Scientist: The target is the Abi-alpha protein from Streptococcus: MITKLLKTPEDEYHDFKPKWHSDNSELVRDILNFVNTIHHEDCYIIFGVSDNGDIIGLEEDSNRKNTETLSDLLHKLYLSTNTQISVKVESISIENKEIDILTIFNTDLVPVYLTRDYKPKGAKGLSSGLIYSRTGAINTPRNESTSFEIINSLFKKHNKLDTSIQEQYKKY

The starting design is a 74-residue minibinder: SMLEYFQRKYANLKRDFDNGRITEDYLRRSIKLVDEQYAFLGDPGITKEERVKLNQLMEKYYSLEAKTVEALNQ

Co-folded model of the target and the binder:
């Protein structure tokens, strides 16, 4: 799986970053962009990799997190859903360099958005009520929500009203 | 306010649907009109708190619509 992702250009399912975020509000924004999907697949952020898929490694990265640390951060957020954002961090060695794979598990409990502002000390911060969603390889800008069309699709996914198998099977 | 308008419309639709006064098709069309009004609003004047409450209300509208789909499958 990882070998295939490294050879695939960035898309709506995965992103490459040369290092972990130093600003936790930027990390949270990226996770919110990836959890709010109209599709039903898990998403990945791969740290220690250039935009071209070249292995950089994380040996000098002081901002690395593991599953426990990241889950604790996400648990403290005030979110629209009662369900925690489910994540996993796996470290692997490739070409004698270490990279981290952040898996953001798919959920139907979308849209996920902050119900209170999140501004840790020294961070840019995130405003409550904005709905972020990654479409194509493009994240929603910090100070706005994604399009109304995507937002409506997220509510439809939550309520199993998307143009899914259920609607198509009902016609047949 | 806009929030009060959508809250009242939700309450009326839910009451009328629960009491059998409107069809499932009427309810779905009414929710589609709410979507269109919501999409045109792009209102820079709503507060952060109003934005959160409006998002929560939109979830209620879609949850109500989902009940009509379950009823059809029975």
């Amino acid at each position: 799986m990882i070998t295939k992702l490294l050879k695939t250009p960035e898309d709506e399912y995965h992103d490459f970053k040369p290092k972990w975020h130093s600003d936790n509000s930027e990390l949270v924004r990226d996770i919110l962009n990836f959890v709010n999907t109209i599709h039903h697949e898990d998403c990945y952020i791969i740290f220690g990799v250039s935009d071209n898929g070249d292995i950089i490694g994380l040996e000098e990265d002081s901002n690395r997190k593991n599953t426990e640390t990241l889950s604790d951060l996400l648990h403290k957020l005030y979110l629209s859903t009662n369900t925690q954002i489910s994540v996993k961090v796996e470290s692997i060695s490739i070409e004698n360099k270490e990279i981290d794979i952040l898996t953001i598990f798919n959920t139907d409990l979308v849209p996920v958005y902050l119900t209170r502002d999140y501004k840790p000390k020294g961070a840019k911060g995130l405003s409550s009520g904005l709905i972020y969603s990654r479409t194509g390889a493009i994240n929603t800008p910090r100070n706005e929500s994604t399009s109304f069309e995507i937002i409506n699709s997220l509510f439809k996914k939550h309520n199993k009203l998307d143009t899914s198998i259920q609607e198509q099977y009902k016609k047949y | 306010s806009m929030l009060e308008y959508f809250q009242r419309k939700y309450a009326n639709l839910k009451r009328d649907f629960d009491n059998g006064r409107i069809t499932e098709d009427y309810l779905r069309r009414s929710i589609k009109l709410v979507d269109e009004q919501y999409a045109f609003l792009g209102d820079p004047g709503i507060t952060k708190e109003e934005r959160v409450k409006l998002n929560q209300l939109m979830e209620k509208y879609y949850s109500l619509e989902a009940k009509t789909v379950e009823a059809l499958n029975q």

How does it sit on the target?

Colleague: Every structure and binding verdict here is a prediction from a modeled interface, not a measurement. The binder leans mainly on its third helix. Its Lys48 forms a salt bridge with target Asp117, while Arg51 and Asn55 hydrogen-bond to the backbone of a target loop at Ser128 and Gly129. Further along, Met58, Glu59 and Tyr62 gather around target Phe155, and Glu65 and Ala66 meet target Leu161. From helix 2, Tyr38 and Ala39 touch target Phe148. Throughout, residues numbered above 74 are the target's, and the others we discuss are the binder's.

Scientist: What does L27F, in helix 2, do?

Colleague: It is predicted to improve binding, so this candidate becomes the incumbent, the design that further edits build on. Neither leucine nor phenylalanine holds a steady target contact here. Elsewhere, target Asn159 gains a contact with Ala66 and loses its hydrogen bond to Glu59, which doesn't clearly explain the gain.

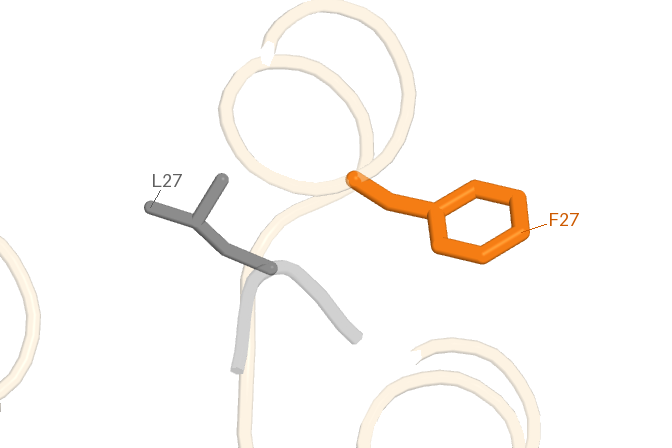
The L27F site, with no target residue near enough to draw; close-ups show old side chains in gray, new ones in orange and target residues in blue. Throughout, dashed lines are the polar contacts of just the one model drawn; the text follows the consensus of the predictions, so the two can differ.

Scientist: And I31T with Y38F, both in helix 2?

Colleague: The pair is disfavored by the calculation. Neither position steadily touches the target in the incumbent or the candidate, yet the binder docks differently. Polar threonine might disturb the binder's own packing, but the two effects can't be separated.

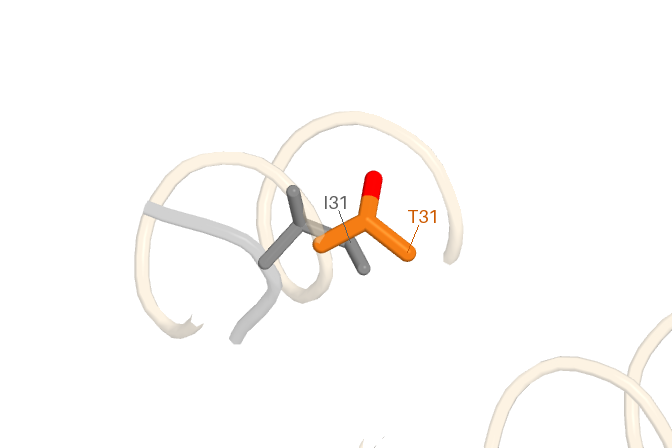
I31T, with the old binder laid onto the new pose and no target residue within drawing range.

Scientist: What about R21L, in a binder loop?

Colleague: Predicted affinity is far lower. Arg21 lies against target Tyr172 and hydrogen-bonds to its backbone, whereas the candidate finds no reliable placement. Leucine's side chain cannot donate that bond, which may be the cost.

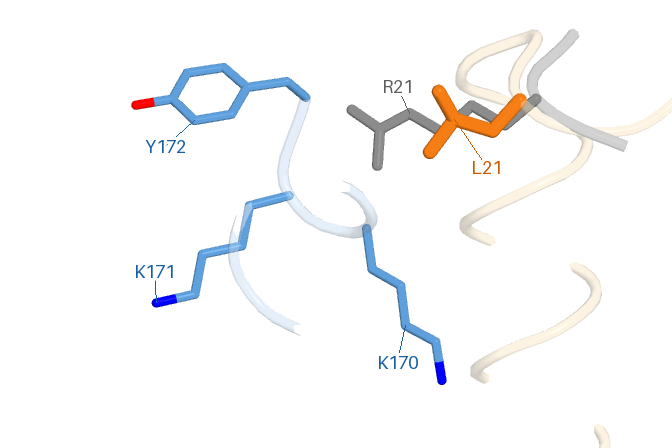
R21L laid onto the earlier pose, near target Lys170, Lys171 and Tyr172.

Scientist: Suppose helix 3 takes Y62W and N73D.

Colleague: That makes a much poorer predicted binder, with no dependable docking. Tyr62 hydrogen-bonds to target Asn152 and nestles against Phe155, Lys156 and Leu161, while Asn73 has no lasting contact. Tryptophan may be too bulky for that niche, though the new aspartate could also matter.

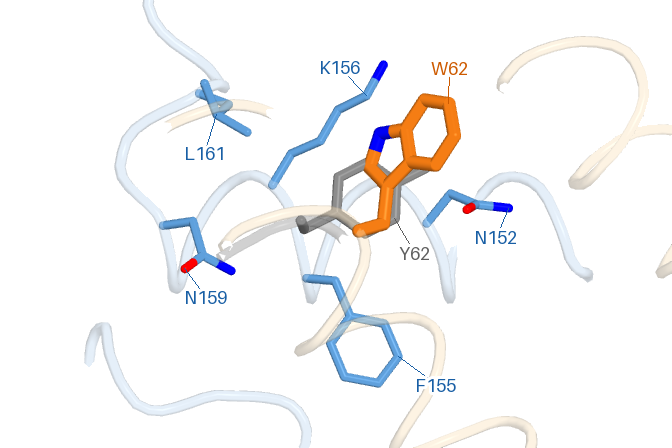
Y62W on the earlier pose, among target Asn152, Phe155, Lys156, Asn159 and Leu161.

Scientist: How does Q56I fare, on the same helix?

Colleague: Predicted affinity is essentially unchanged, and the incumbent stays. Glutamine and isoleucine both only graze target Tyr113, so polarity seems to matter little here. A new contact between Val69 and target Tyr169 brings no evident benefit.

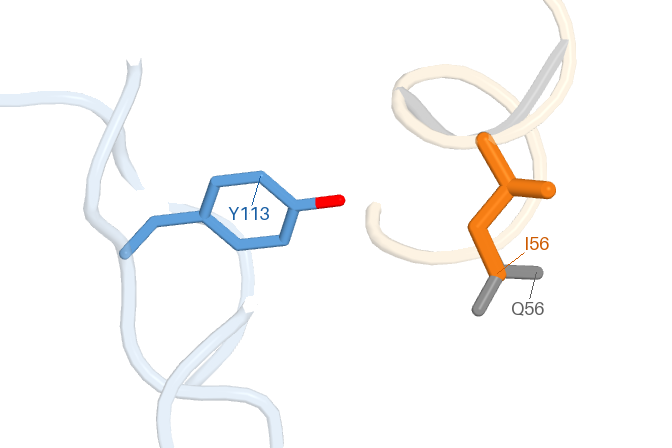
Q56I beside target Tyr113.

Scientist: What about F6L in helix 1, together with Y38F?

Colleague: The calculation strongly favors it, and both edits are carried forward. The pose shifts, and Phe38 settles against target Phe148, Ile151 and Asn152, where the incumbent's tyrosine has no steady hold. Met2 and Tyr5 leave that patch, and Glu59 hydrogen-bonds to target His158 and Asn159.

A ring without a hydroxyl plausibly suits this largely hydrophobic surface. Yet Y38F makes no such contacts when paired with I31T. Position 6, though not in steady target contact before or after, might help by changing how the helices pack, so neither edit gets sole credit.

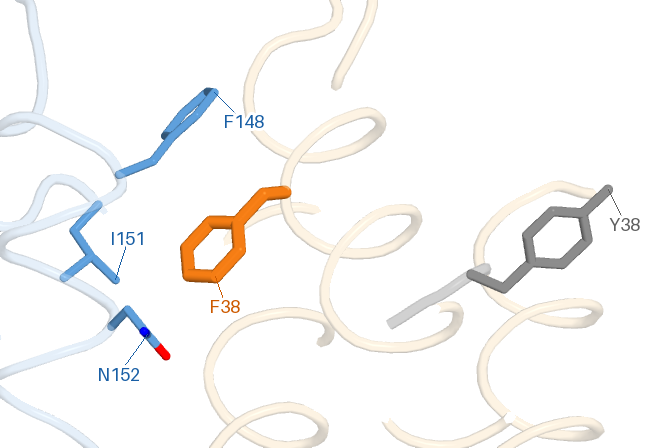
Y38F with target Phe148, Ile151 and Asn152, the old binder laid onto the new pose.

Scientist: Back on helix 3, what does N55D do?

Colleague: It is predicted to impair binding severely. Asn55 rests on target Tyr113 and hydrogen-bonds to the Gly129 backbone; with aspartate, no convincing complex emerges. The shapes are similar, so the likely trouble is burying a negative charge near a backbone carbonyl and nonpolar side chains.

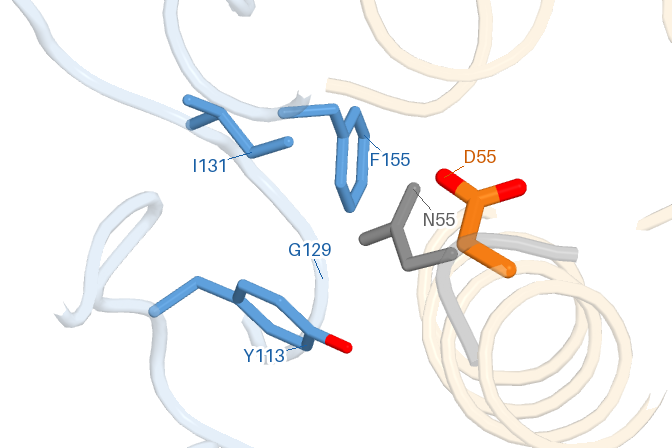
N55D on the earlier pose, with target Tyr113, Gly129, Ile131 and Phe155.

Scientist: And I22L in the loop, plus V69F in helix 3?

Colleague: Predicted affinity is much lower. Position 22 stays off the target, while position 69 trades target Gln168 for Gln166 and Tyr169. The binder shifts, pulling Phe38 off Phe148 and Ile151, and Val52 off Thr115. The larger ring may lever the binder out of place, although I22L could contribute.

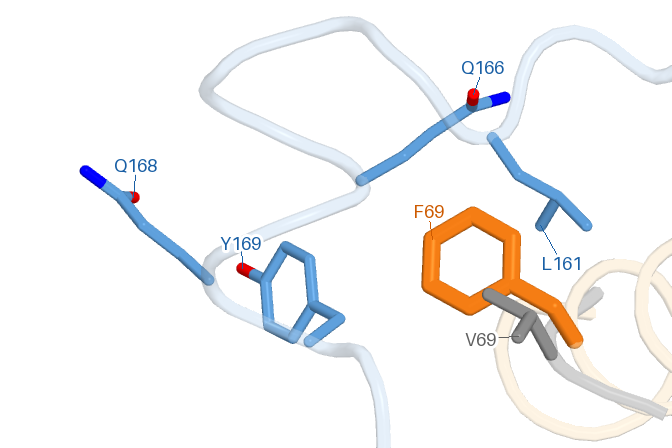
V69F among target Leu161, Gln166, Gln168 and Tyr169.

Scientist: What happens with V52N and M58Y, both on helix 3?

Colleague: They are heavily disfavored by the calculation, leaving the binder's placement uncertain. Val52 ordinarily sits against target Thr115 and Ser128, and Met58 against Phe155. Making the first polar, or the second rigid and bulky, could spoil the fit.

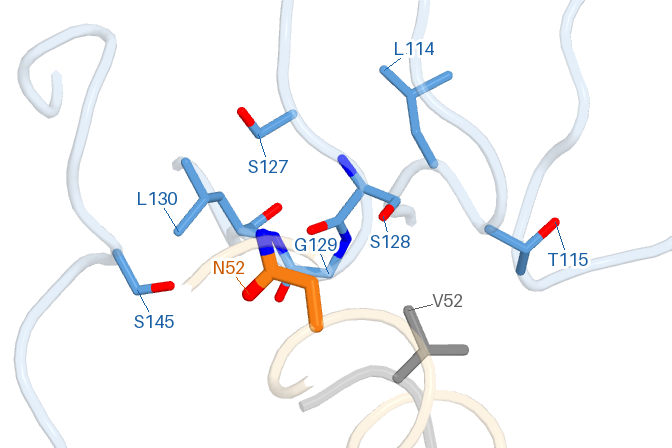
V52N on the earlier pose, near target residues including Thr115, Ser128 and Gly129.

Scientist: Further along that helix, how about Y62E with A66E?

Colleague: This is a far poorer predicted binder, without a trustworthy pose. It gives up the tyrosine that bonds to target Asn152 and covers Phe155 and Lys156, and puts a charge where Ala66 meets Leu161. Carboxylates probably suit this greasy stretch badly, though neither edit is tested alone.

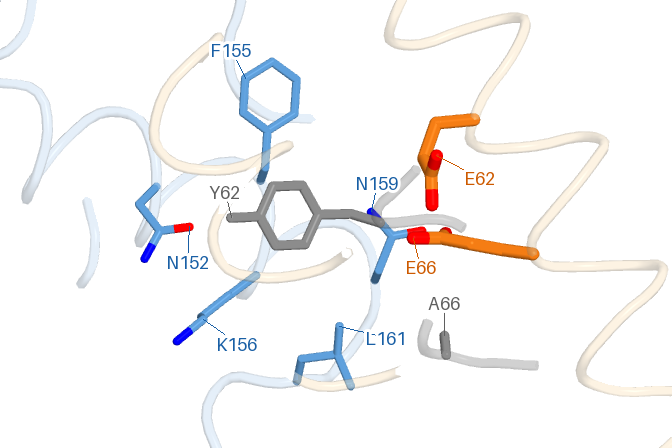
Y62E and A66E on the earlier pose, with target Asn152, Phe155, Lys156, Asn159 and Leu161.

Scientist: What does F38L do by itself?

Colleague: It sharply lowers predicted affinity. Leucine keeps none of the ring's contacts with target Phe148, Ile151 and Asn152, and the binder adopts another pose. Hydrophobicity alone seems insufficient; this patch probably needs phenylalanine's reach and flat face.

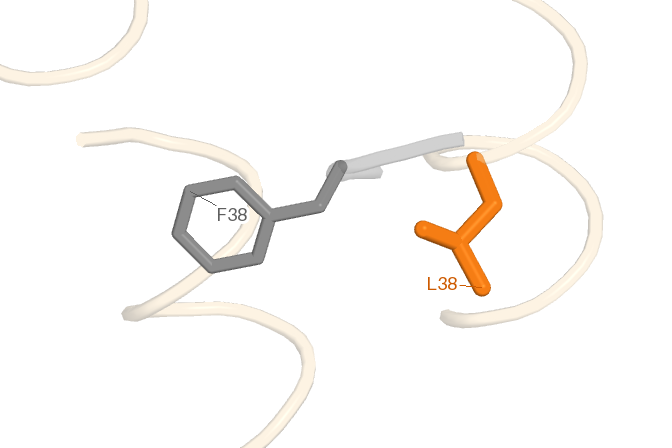
F38L, with the old binder laid onto the new pose and no target residue close enough to show.

Scientist: And N55L?

Colleague: It gives a better predicted binder and joins the incumbent. Leucine gives up asparagine's hydrogen bond but keeps target Tyr113 and also packs against Gly129, Ile131 and Phe155. That suggests a mostly hydrophobic pocket, consistent with aspartate's poor showing. Meanwhile, Arg51 picks up a bond to the Gly129 backbone, and Glu59 switches its hydrogen bonding from His158 and Asn159 to Tyr113.

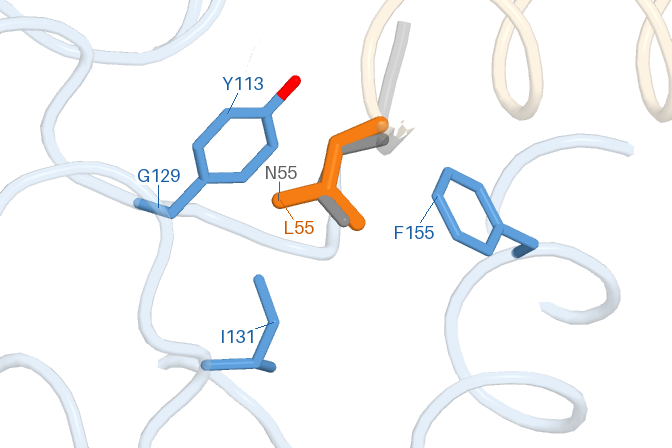
N55L among target Tyr113, Gly129, Ile131 and Phe155.

Scientist: One helical turn earlier, what about R51H?

Colleague: The calculation strongly disfavors it. Arg51 bonds to the backbone of target Ser128 and Gly129 and lies along Leu130; histidine retains only Gly129. The pose shifts, and Phe38 loses its patch as Met2 and Tyr5 move in. Histidine is probably too short to fasten the loop the same way.

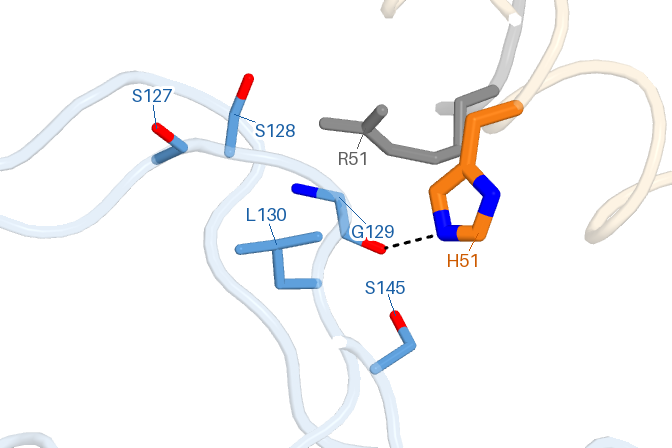
R51H beside target Ser127, Ser128, Gly129, Leu130 and Ser145.

Scientist: How does Y61W, also in helix 3, come out?

Colleague: Predicted affinity is far lower. Tyr61 only brushes target Ile165, and tryptophan makes no stable contact. Phe38 loses Ile151 and Asn152, while Leu41 slides from Phe148 to Ile151. The local contacts explain little, so the larger ring may act indirectly by displacing helix 2.

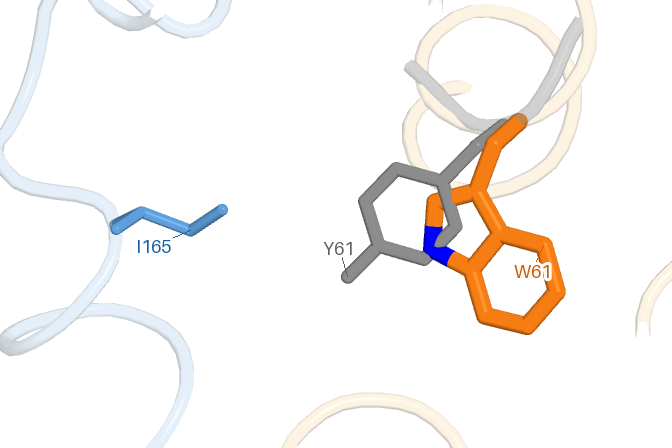
Y61W near target Ile165.

Scientist: What about V69A?

Colleague: The calculation is about neutral, so valine stays. Val69 touches target Leu161 and Gln168, whereas alanine just skims Leu161; Glu59 also swings from Tyr113 back to His158. Valine's contacts appear dispensable. Given the earlier candidate containing V69F, this site may tolerate shrinking more readily than growing.

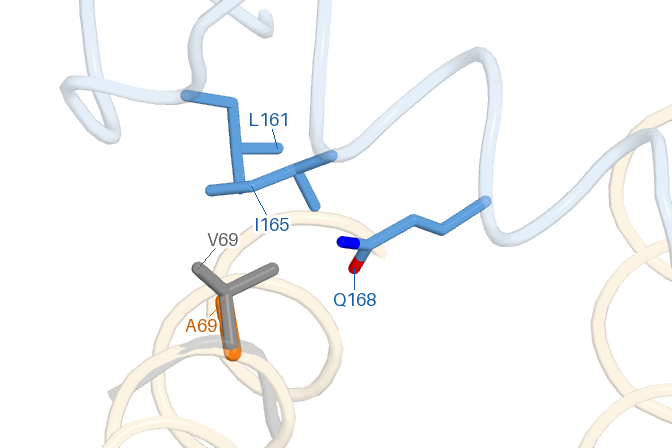
V69A with target Leu161, Ile165 and Gln168.

Scientist: Take E24R in helix 2 together with R51M.

Colleague: Together they are predicted to impair binding greatly. Glu24 touches and hydrogen-bonds to target Tyr169, and arginine there does neither. Met51 still meets Gly129, but its side chain cannot make arginine's backbone bonds. The binder shifts, and Phe38 slips off Ile151 and Asn152. Either edit could be responsible.

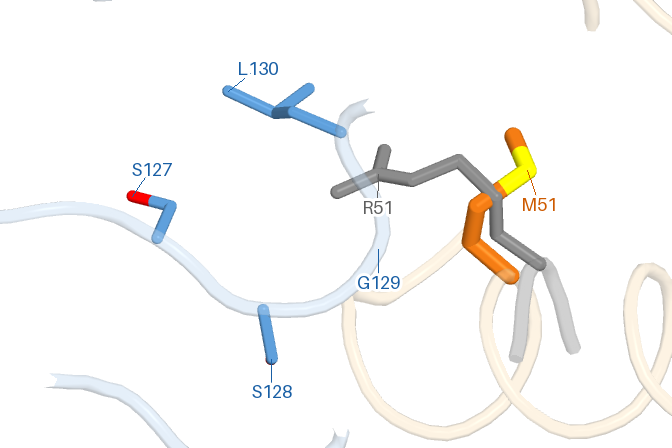
R51M beside target Ser127, Ser128, Gly129 and Leu130.

Scientist: And N73H, near the binder's C-terminus?

Colleague: That candidate is a much poorer predicted binder. A glancing contact with target Tyr172 becomes one with Ile165. Far away, Phe38 loses Ile151 and Asn152, and Glu59 loses its bond to Tyr113. The local change doesn't account for so large a drop.

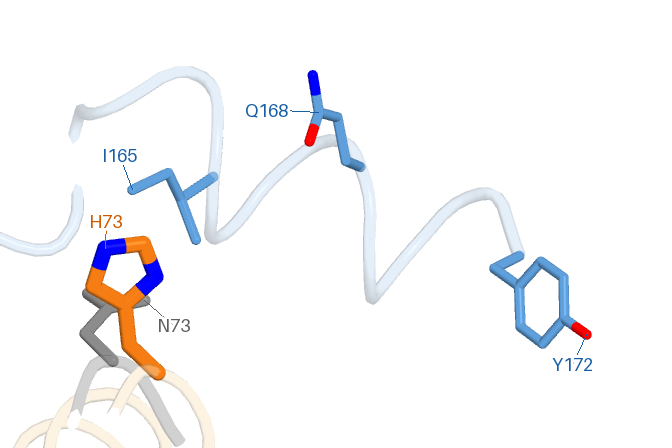
N73H near target Ile165, Gln168 and Tyr172.

Scientist: What does L55W do?

Colleague: Predicted affinity is lower. Tryptophan keeps leucine's partners, reaches target Ile151 and hydrogen-bonds to the Gly129 backbone. However, Phe38 loses Ile151, Arg51 its bond to Ser128, and Glu59 its bond to Tyr113. The big ring seems to gain contacts at its neighbors' expense.

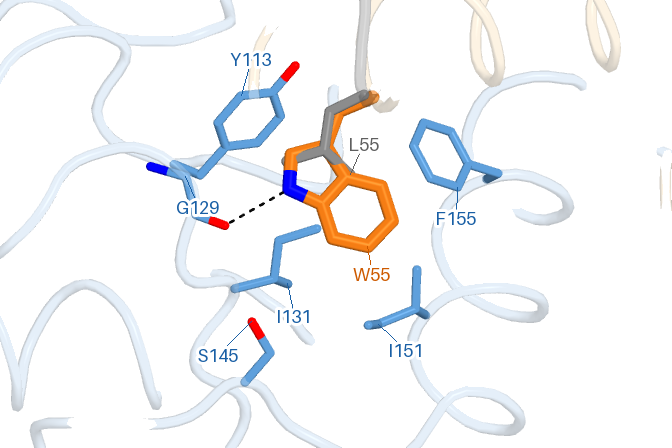
L55W among target Tyr113, Gly129, Ile131, Ser145, Ile151 and Phe155.

Scientist: Which design comes out best overall?

Colleague: The one carrying F6L, L27F, Y38F and N55L: SMLEYLQRKYANLKRDFDNGRITEDYFRRSIKLVDEQFAFLGDPGITKEERVKLLQLMEKYYSLEAKTVEALNQ

Its predicted affinity is far higher than the starting design's, and its interface is modeled with confidence. In this complex, Phe27 does reach the target, resting against Ile165 and Tyr169.

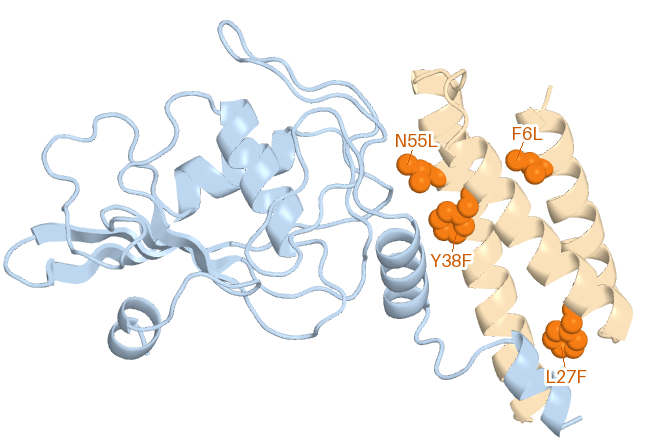
The whole final complex, with the target pale blue, the binder pale orange and side chains that differ from the start as orange spheres.

Scientist: So what does this target want from a binder?

Colleague: The predictions favor closely fitted hydrophobic side chains flanked by polar anchors. The clearest preferences are phenylalanine at binder position 38 against target Phe148 and Ile151, leucine at 55 among Tyr113, Ile131 and Phe155, and arginine at 51 to bond with the Ser128 and Gly129 backbone. Phenylalanine at 27 is favored too, as is keeping Arg21.

Paired edits, which are weaker evidence, support keeping Val52, Met58, Tyr62 and a small Ala66 along helix 3, with Glu24 facing target Tyr169. Positions 56 and 69 show some latitude, accepting isoleucine and alanine respectively.

The predictions argue against negative charge at 55, and probably at 62 or 66, against shorter side chains at 38 and 51, and against tryptophan at 55 or 61. Even peripheral Asn73 is not freely replaceable. Above all, they disfavor new contacts that come at the price of Phe38's seat or Arg51's hold on the target loop.